# Minibinder variants against transcription elongation factor GreA

Target, GreA: MNKDYQLTQEGYDELKQEADELISRRGELAEAIKVARDQGDLSENSEYHDAKDEQGRVESRISEINHILTNAKIIETSKSSEVVIGSTVTLENEKGKEVKYAVVSSVEANPLERKISDQSPIGKSLLGQKIGDAVAVELPAGTVNYKIKEIS

Starting binder: SDEEDLTVLEYFYIMLDKKFLKLRRLFKKRKFSRKEKIRIIRAAAADMVKRALRRNPGTSKKRARAVFRIVYNLQKKILLQ

Backbone model:
Amino acid sequence: MNKDYQLTQEGYDELKQEADELISRRGELAEAIKVARDQGDLSENSEYHDAKDEQGRVESRISEINHILTNAKIIETSKSSEVVIGSTVTLENEKGKEVKYAVVSSVEANPLERKISDQSPIGKSLLGQKIGDAVAVELPAGTVNYKIKEIS
Amino acid sequence: SDEEDLTVLEYFYIMLDKKFLKLRRLFKKRKFSRKEKIRIIRAAAADMVKRALRRNPGTSKKRARAVFRIVYNLQKKILLQ
């Protein structure tokens, strides 16, 4: 239970979509492997080895997603006066620039989509905080200070 | 601006990544030359970015290069201290 995969409904649906997309790629990868194999000596064929490696990653990810979804507990997204898993927070840095991060479970974390894990130092620092609260984040290059401007 | 925000996000992603944490332990246990460390770090950063791009297939080449530079530089700062 404590290592449960707590997901919003949106997070669950995104993982399901990812698994479906990976499953659809199975045919492409199987064909790529077949074509590479038909071209001769497999021990020196980088395309064959790359395709086999990618196949392994795809199968492993599908298995991981299925495990997560089977053990997932759907949490309700709600408006709250404090940051919780599922919240989106708007932060203002010391330069006045605003950024928006979603606080999610570790399995949903994705920096390119601005989704931060509740287990990361910044995610932990945000949980339970309120609008107007200050959060300091220590990076190798120095500390970045944020103020919470909005929680949705 | 966007690069600063991405640096924050990538730092915390790196510090939760199991492969990176395993590499960090390896560097503490074994002696490598600086050139060997740089080669290993570059490969690790490339692998991390490849995994991230797989989950984000619409990422432009320009953004992908920026992510690699940030991840690589952060991993160097953490591992070459």

All structures and outcomes here are computed: a prediction, not an assay, decides each comparison.

## Round 1: L9Q, L16I, R54K, L74P

In the starting design, the first baseline, binder L9 rests on target Y101, P111 and R114. Binder L16 meets target S120, R54 grazes target R57, and L74 lies against target P140.

Our model estimates that these mutations diminish binding. The variant has no reliable pose. Proline may disrupt helix 4, and glutamine may be too polar for position 9, but their effects cannot be separated.

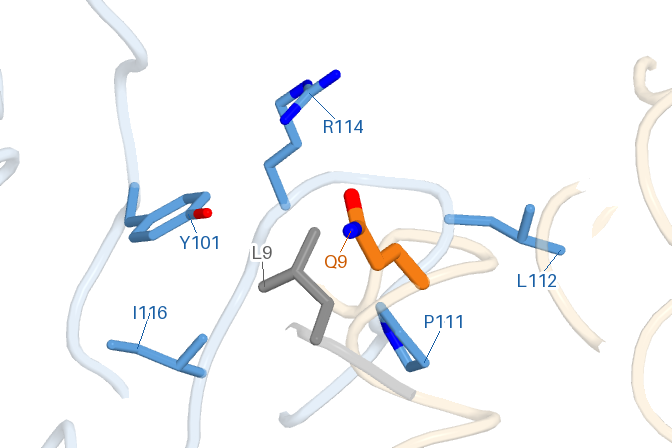
L9Q laid onto the starting pose, with the old side chain gray, the new one orange, and target residues including Y101, P111 and R114 blue. Throughout, dashed lines are the polar contacts of just the one model drawn; some don't hold up in repeat predictions, and the text doesn't count them.

## Round 2: L16V

Binder L16, in helix 1, contacts target S120. The predicted binding outlook for L16V is likely negative. No trustworthy placement emerges, so contacts cannot explain the decline in this background. The starting design remains the baseline.

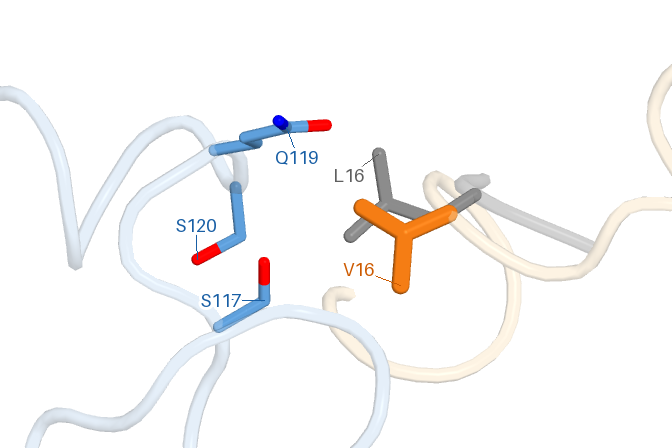
L16V beside target S117, Q119 and S120.

## Round 3: E10R, F12W, K50E, K77I

Binder E10 touches target P111, while F12 spans target S120, P121, I122, V137 and L139. Binder K50 has no steady partner, and K77 meets target P140.

Set against the baseline, this combination is predicted to underperform. Its pose is uncertain. Tryptophan could crowd the surface facing position 12, though the two charge reversals or K77I may also contribute.

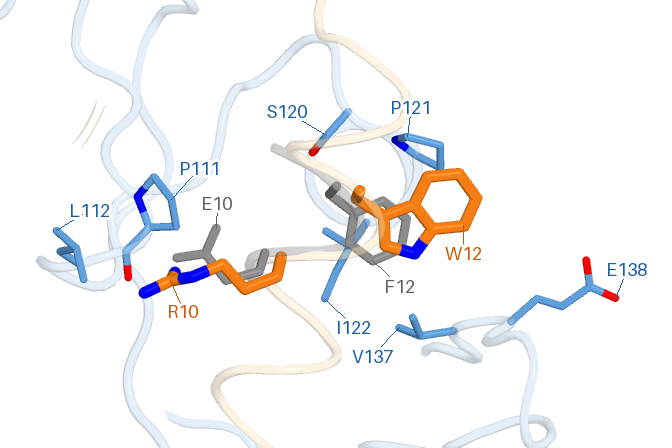
F12W and E10R near target P111, S120, P121, I122 and V137.

## Round 4: E10L

Binder E10 holds a charged side chain against target P111. The E10L variant is expected to bind far more tightly than the baseline, and replaces it.

Leucine touches the same proline. It probably suits that nonpolar ring better than glutamate, which is costly to pull away from water. The gain comes even though binder D2 loses its salt bridge to target K97 and binder R63 eases away from target L112.

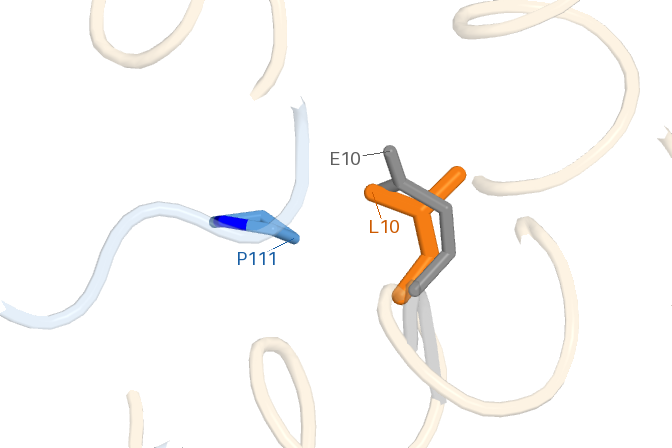
E10L beside target P111.

## Round 5: D5E, L9F, Y11A, V67K

Binder D5 touches target V99 and pairs with target R114, and L9 sits among target Y101, P111 and R114. Binder Y11 covers target L139 and P140, while V67 skims target L112.

Owing to these mutations, the modelled complex weakens greatly. It has no dependable pose. Crowding at position 9 and loss of the ring at position 11 are both plausible causes, neither isolated here.

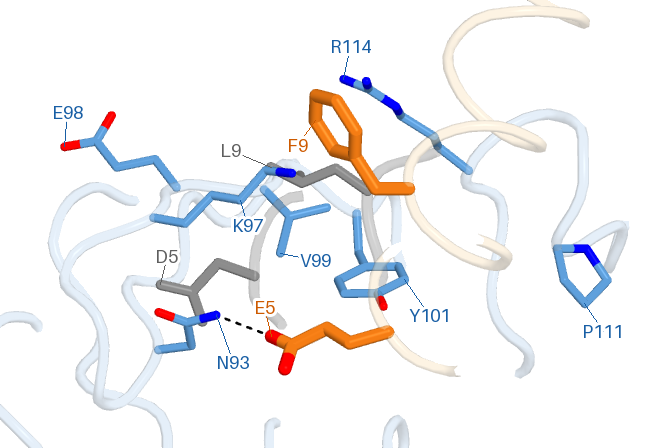
L9F and D5E near target V99, Y101, P111 and R114.

## Round 6: R55D

Binder R55, in helix 3, hydrogen-bonds to the backbone of target A109 while lying near the like charge of target R61. The predicted affinity for R55D shows a steep decline from the baseline.

Aspartate only brushes target N110. It removes the apparent repulsion, but its short side chain cannot donate the hydrogen bond, which probably matters more.

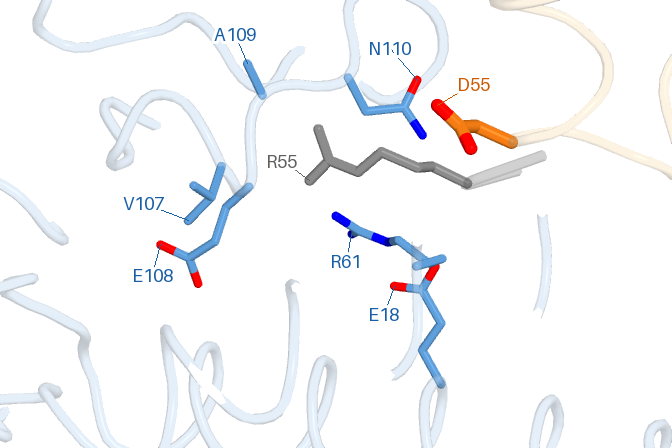
R55D with target R61, E108, A109 and N110.

## Round 7: L9Y

Binder L9 nestles among target Y101, P111 and R114. Our model estimates that L9Y sharply diminishes binding. The variant cannot be placed with confidence. A rigid ring with a polar tip may simply not fit the space that leucine occupies.

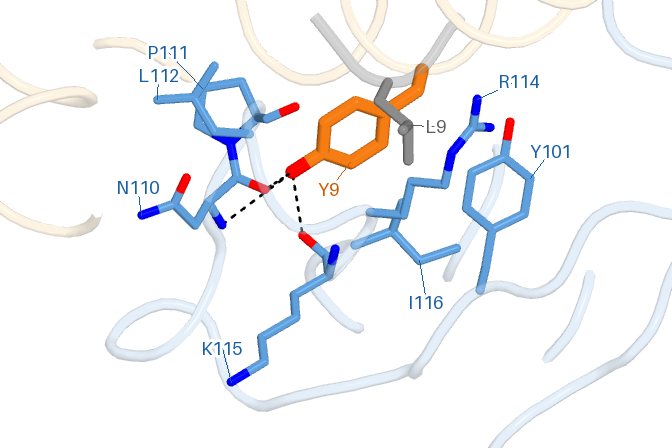
L9Y among target Y101, P111, R114 and I116.

## Round 8: F12A

Binder F12 presses against target S120, P121, I122, V137 and L139. The computed binding outlook for F12A is strongly positive, and it joins E10L in the baseline.

Alanine only grazes target I116, S120 and I122. Elsewhere, binder D2 regains its salt bridge to target K97, and binder E4 trades a salt bridge with target K95 for a hydrogen bond to target N93 and contact with target V144. Removing the ring may let helix 1 settle better along its length, so a side chain with many contacts can still be an obstacle.

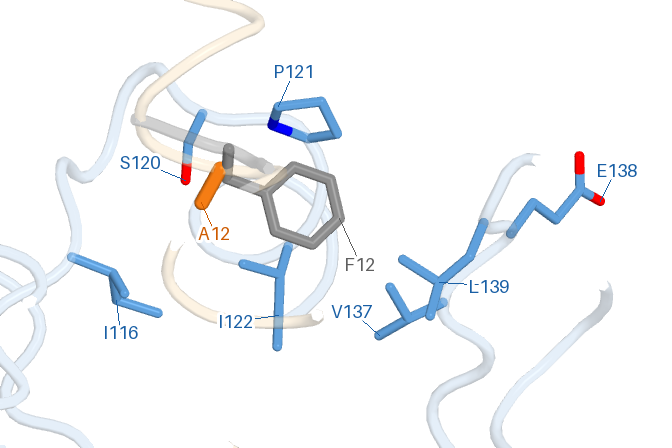
F12A facing target I116, S120, P121, I122, V137 and L139.

## Round 9: K77A

Binder K77, in helix 4, leans on target P140. In predicted standing, K77A matches the baseline, and it is not carried forward. Alanine still reaches the proline, suggesting that lysine's length and charge add little.

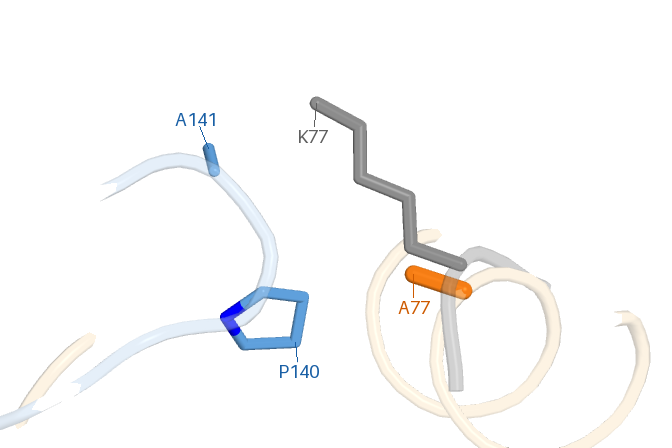
K77A beside target P140 and A141.

## Round 10: L9I

Binder L9 contacts target Y101, P111 and R114. The L9I variant is expected to bind less tightly than the baseline.

Isoleucine keeps those partners and adds target I116. Meanwhile binder D5 loses its hydrogen bond to target Y101 and gains a salt bridge to target K97. Branching next to the backbone may shift the local fit, even though side-chain size is unchanged.

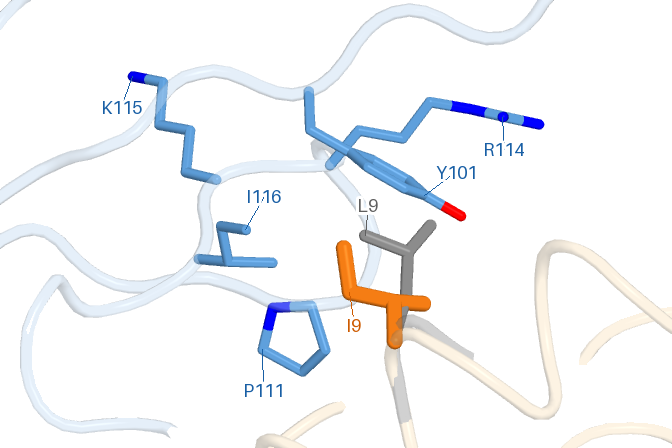
L9I among target Y101, P111, R114 and I116.

## Round 11: V8E

Binder V8, in helix 1, lies against target Y101. Owing to V8E, the complex is predicted to weaken greatly.

Glutamate hydrogen-bonds to target Y101 and Y146 and touches target L139. Binder E4 loses target N93 and V144, while binder D5 leaves target V99 and gains contacts with target K97 and R114. The new bonds probably fail to repay the cost of partly burying a charge and displacing its neighbours.

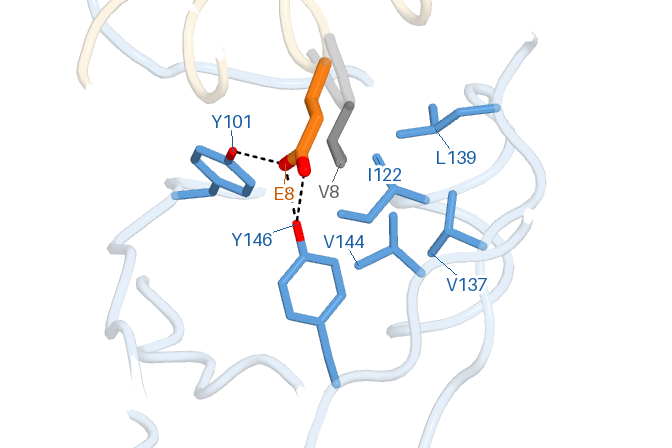
V8E near target Y101, L139, V144 and Y146.

## Round 12: S1A

Binder S1, at the N-terminus, makes only glancing contact with target K97. Predicted affinity for S1A shows no real departure from the baseline, so serine stays. Alanine rests against that lysine, but a small contact at a presumably mobile chain end seems to count for little.

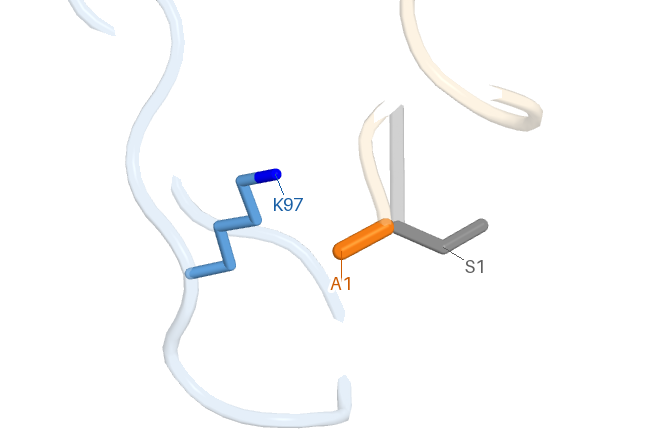
S1A beside target K97.

## Round 13: D5E, L16V, A52I, K77A

Binder D5 touches target V99, hydrogen-bonds to target Y101 and forms a salt bridge with target R114. Binder L16 meets target Q119 and S120, A52 grazes target L112, and K77 contacts target P140.

Our model estimates that the set boosts binding, and all four mutations enter the baseline. Binder E5 keeps the salt bridge and lies along target V99, Y101 and R114, without the hydrogen bond. V16 adds target S117, I52 covers target P111 and L112, and A77 retains target P140.

Added nonpolar contact from helix 3 is a plausible contributor, but no single mutation can take the credit. L16V was unfavorable alone in round 2, so its cost is either offset here or dependent on the background.

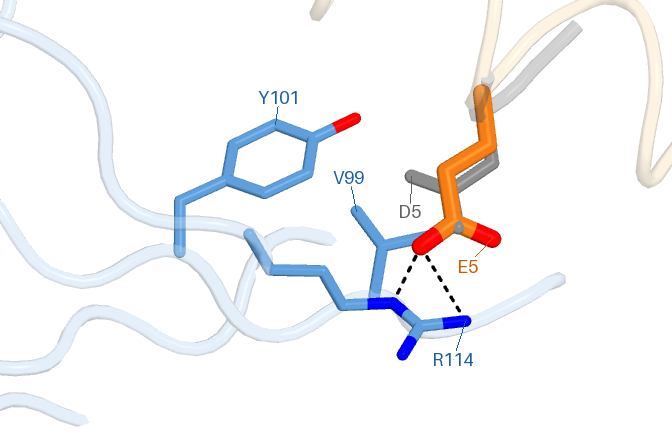
D5E with target V99, Y101 and R114.

## Round 14: I52V

Binder I52 sits on target P111 and L112. The predicted binding outlook for I52V is likely neutral, and isoleucine stays. Valine preserves both contacts, so a slightly smaller branched side chain appears sufficient.

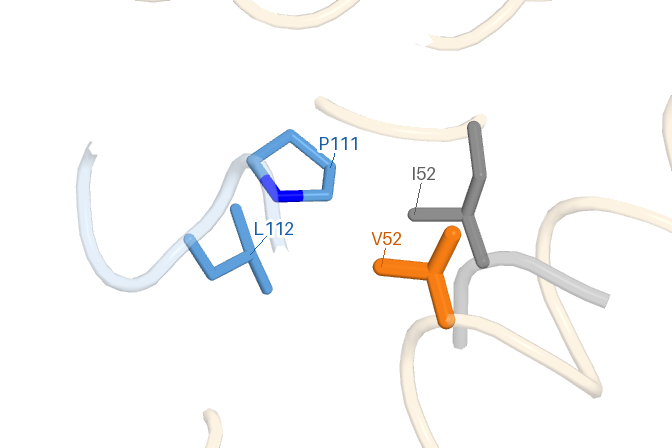
I52V beside target P111 and L112.

## Round 15: S1A, D2R, I52G, R63E

Binder S1 brushes target K97, with which binder D2 forms a salt bridge. Binder I52 covers target P111 and L112, and R63 skims the latter.

Compared with the baseline, this set is predicted to underperform. Binder A1 touches target K97 and E63 still skims target L112. Binder R2 loses the salt bridge and approaches the like charge of target R114, while G52 has no stable contact. Repulsion and lost packing are both likely costs, and glycine may also loosen helix 3.

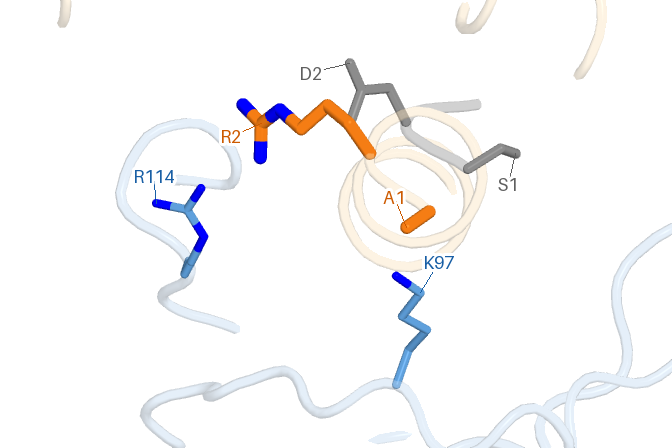
S1A and D2R near target K97 and R114.

## Round 16: Y11I

Binder Y11 lies across target L139 and P140. The Y11I variant is expected to bind less tightly than the baseline.

Isoleucine keeps both partners, but other contacts shift. Binder E4 swaps target N93 and V144 for target K95, V8 loses target Y101, Y13 gains target A109, and K50 nears the like charge of target R57. A flat ring at position 11 may help set the angle of helix 1.

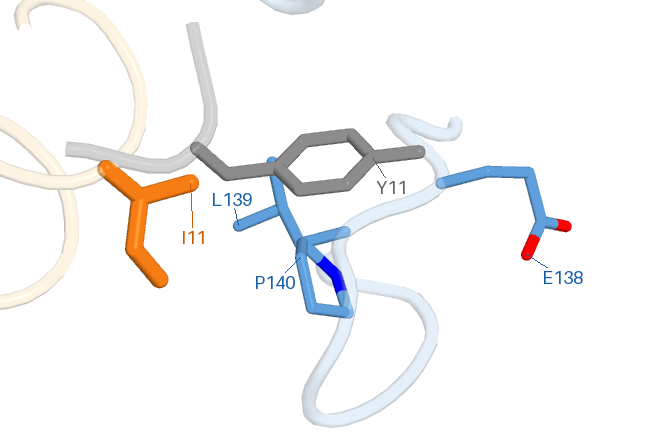
Y11I beside target E138, L139 and P140.

## Round 17: Y13H

Binder Y13, in helix 1, rests on target P111. With Y13H, the modelled complex holds about as well as before, and tyrosine is retained. Histidine makes the same contact, suggesting that either ring can serve against this proline.

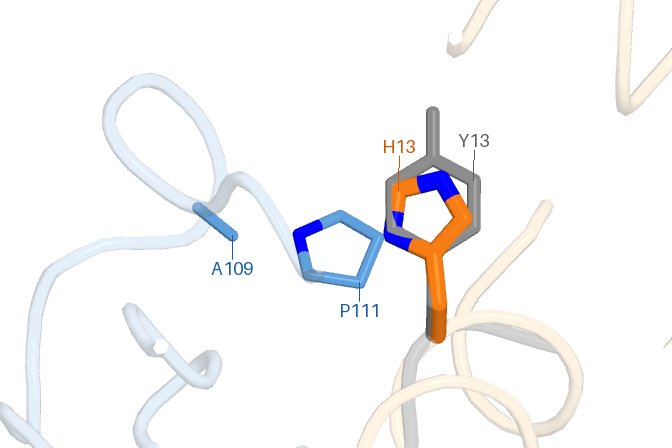
Y13H near target A109 and P111.

## Round 18: E4L, T7S, V8Y, L9M

Binder E4 hydrogen-bonds to target N93 and touches target V144, while T7 grazes target L139. Binder V8 meets target Y101 and Y146, and L9 meets target Y101, P111 and R114.

Predicted affinity for this set falls far below the baseline. Binder L4 and S7 have no lasting contacts, Y8 moves to target L139 and V144, and M9 adds target I116. Binder A77 also loses target P140. The missing hydrogen bond and extra bulk at position 8 may unseat helix 1, though the causes are not separated.

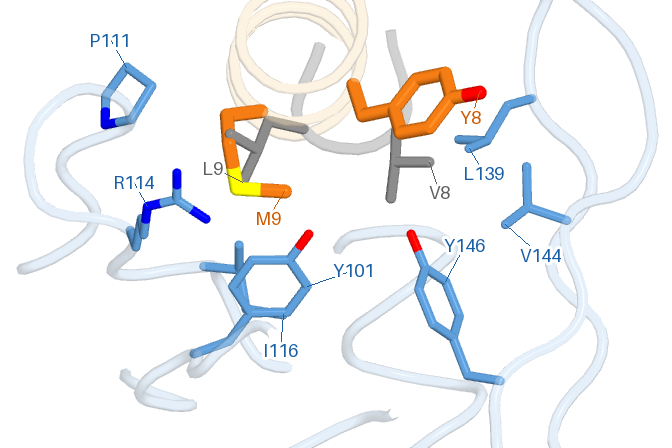
L9M and V8Y among target Y101, P111, I116, L139 and V144.

## Round 19: Y11H, V16T, L21K, K61R

Binder Y11 contacts target L139 and P140, and V16 contacts target S117, Q119 and S120. Binder L21 and K61 have no consistent target partners.

Our model estimates that these mutations leave binding about unchanged, so the baseline stands. Binder H11 keeps target L139, T16 keeps target Q119 and S120, and the other two positions still make no steady contact. Retaining a ring and a valine-like shape may preserve the fit, although opposing effects could cancel.

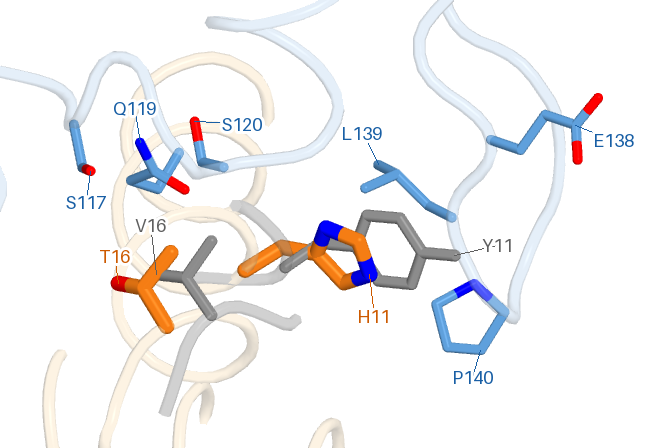
V16T and Y11H near target S117, Q119, S120, L139 and P140.

## Final design and what GreA favors

The best design is the round 13 variant, carrying D5E, E10L, F12A, L16V, A52I and K77A. It has a confidently modelled interface and is predicted to bind far better than the start.

Final binder: SDEEELTVLLYAYIMVDKKFLKLRRLFKKRKFSRKEKIRIIRAAAADMVKRILRRNPGTSKKRARAVFRIVYNLQKAILLQ

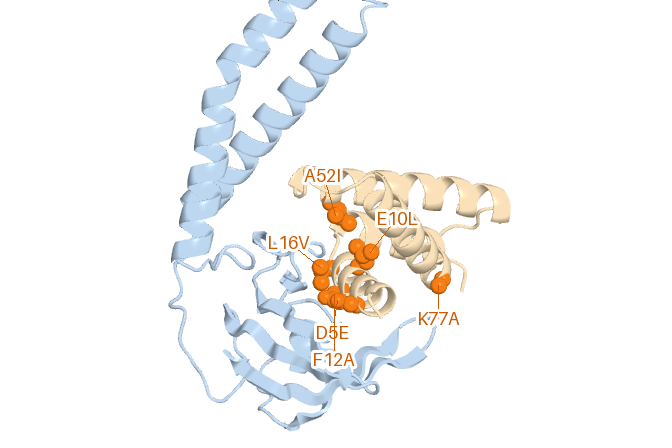
The final complex, with GreA pale blue, the binder pale orange and the side chains that differ from the start as orange spheres.

The predictions favor an interface carried by binder helix 1, with closely sized nonpolar side chains at its centre. These are valine at position 8 against target Y101 and Y146, leucine at 9 among target Y101, P111 and R114, leucine at 10 on target P111, and a small alanine at 12 by target I116. Rings suit positions 11 and 13. At the edge, acidic binder residues 2, 4 and 5 engage target K97, N93 and R114, respectively.

From helix 3, the favored designs place isoleucine or valine at position 52 on target P111 and L112, and keep arginine at 55 for the backbone of target A109. Binder positions 1 and 77 tolerate alanine.

The predictions argue against glutamate at binder position 8 or 10, tyrosine or isoleucine at 9, isoleucine at 11, a bulky ring at 12 and aspartate at 55. Across these variants, a good fit for the whole helix appears to matter more than extra contacts from any one side chain.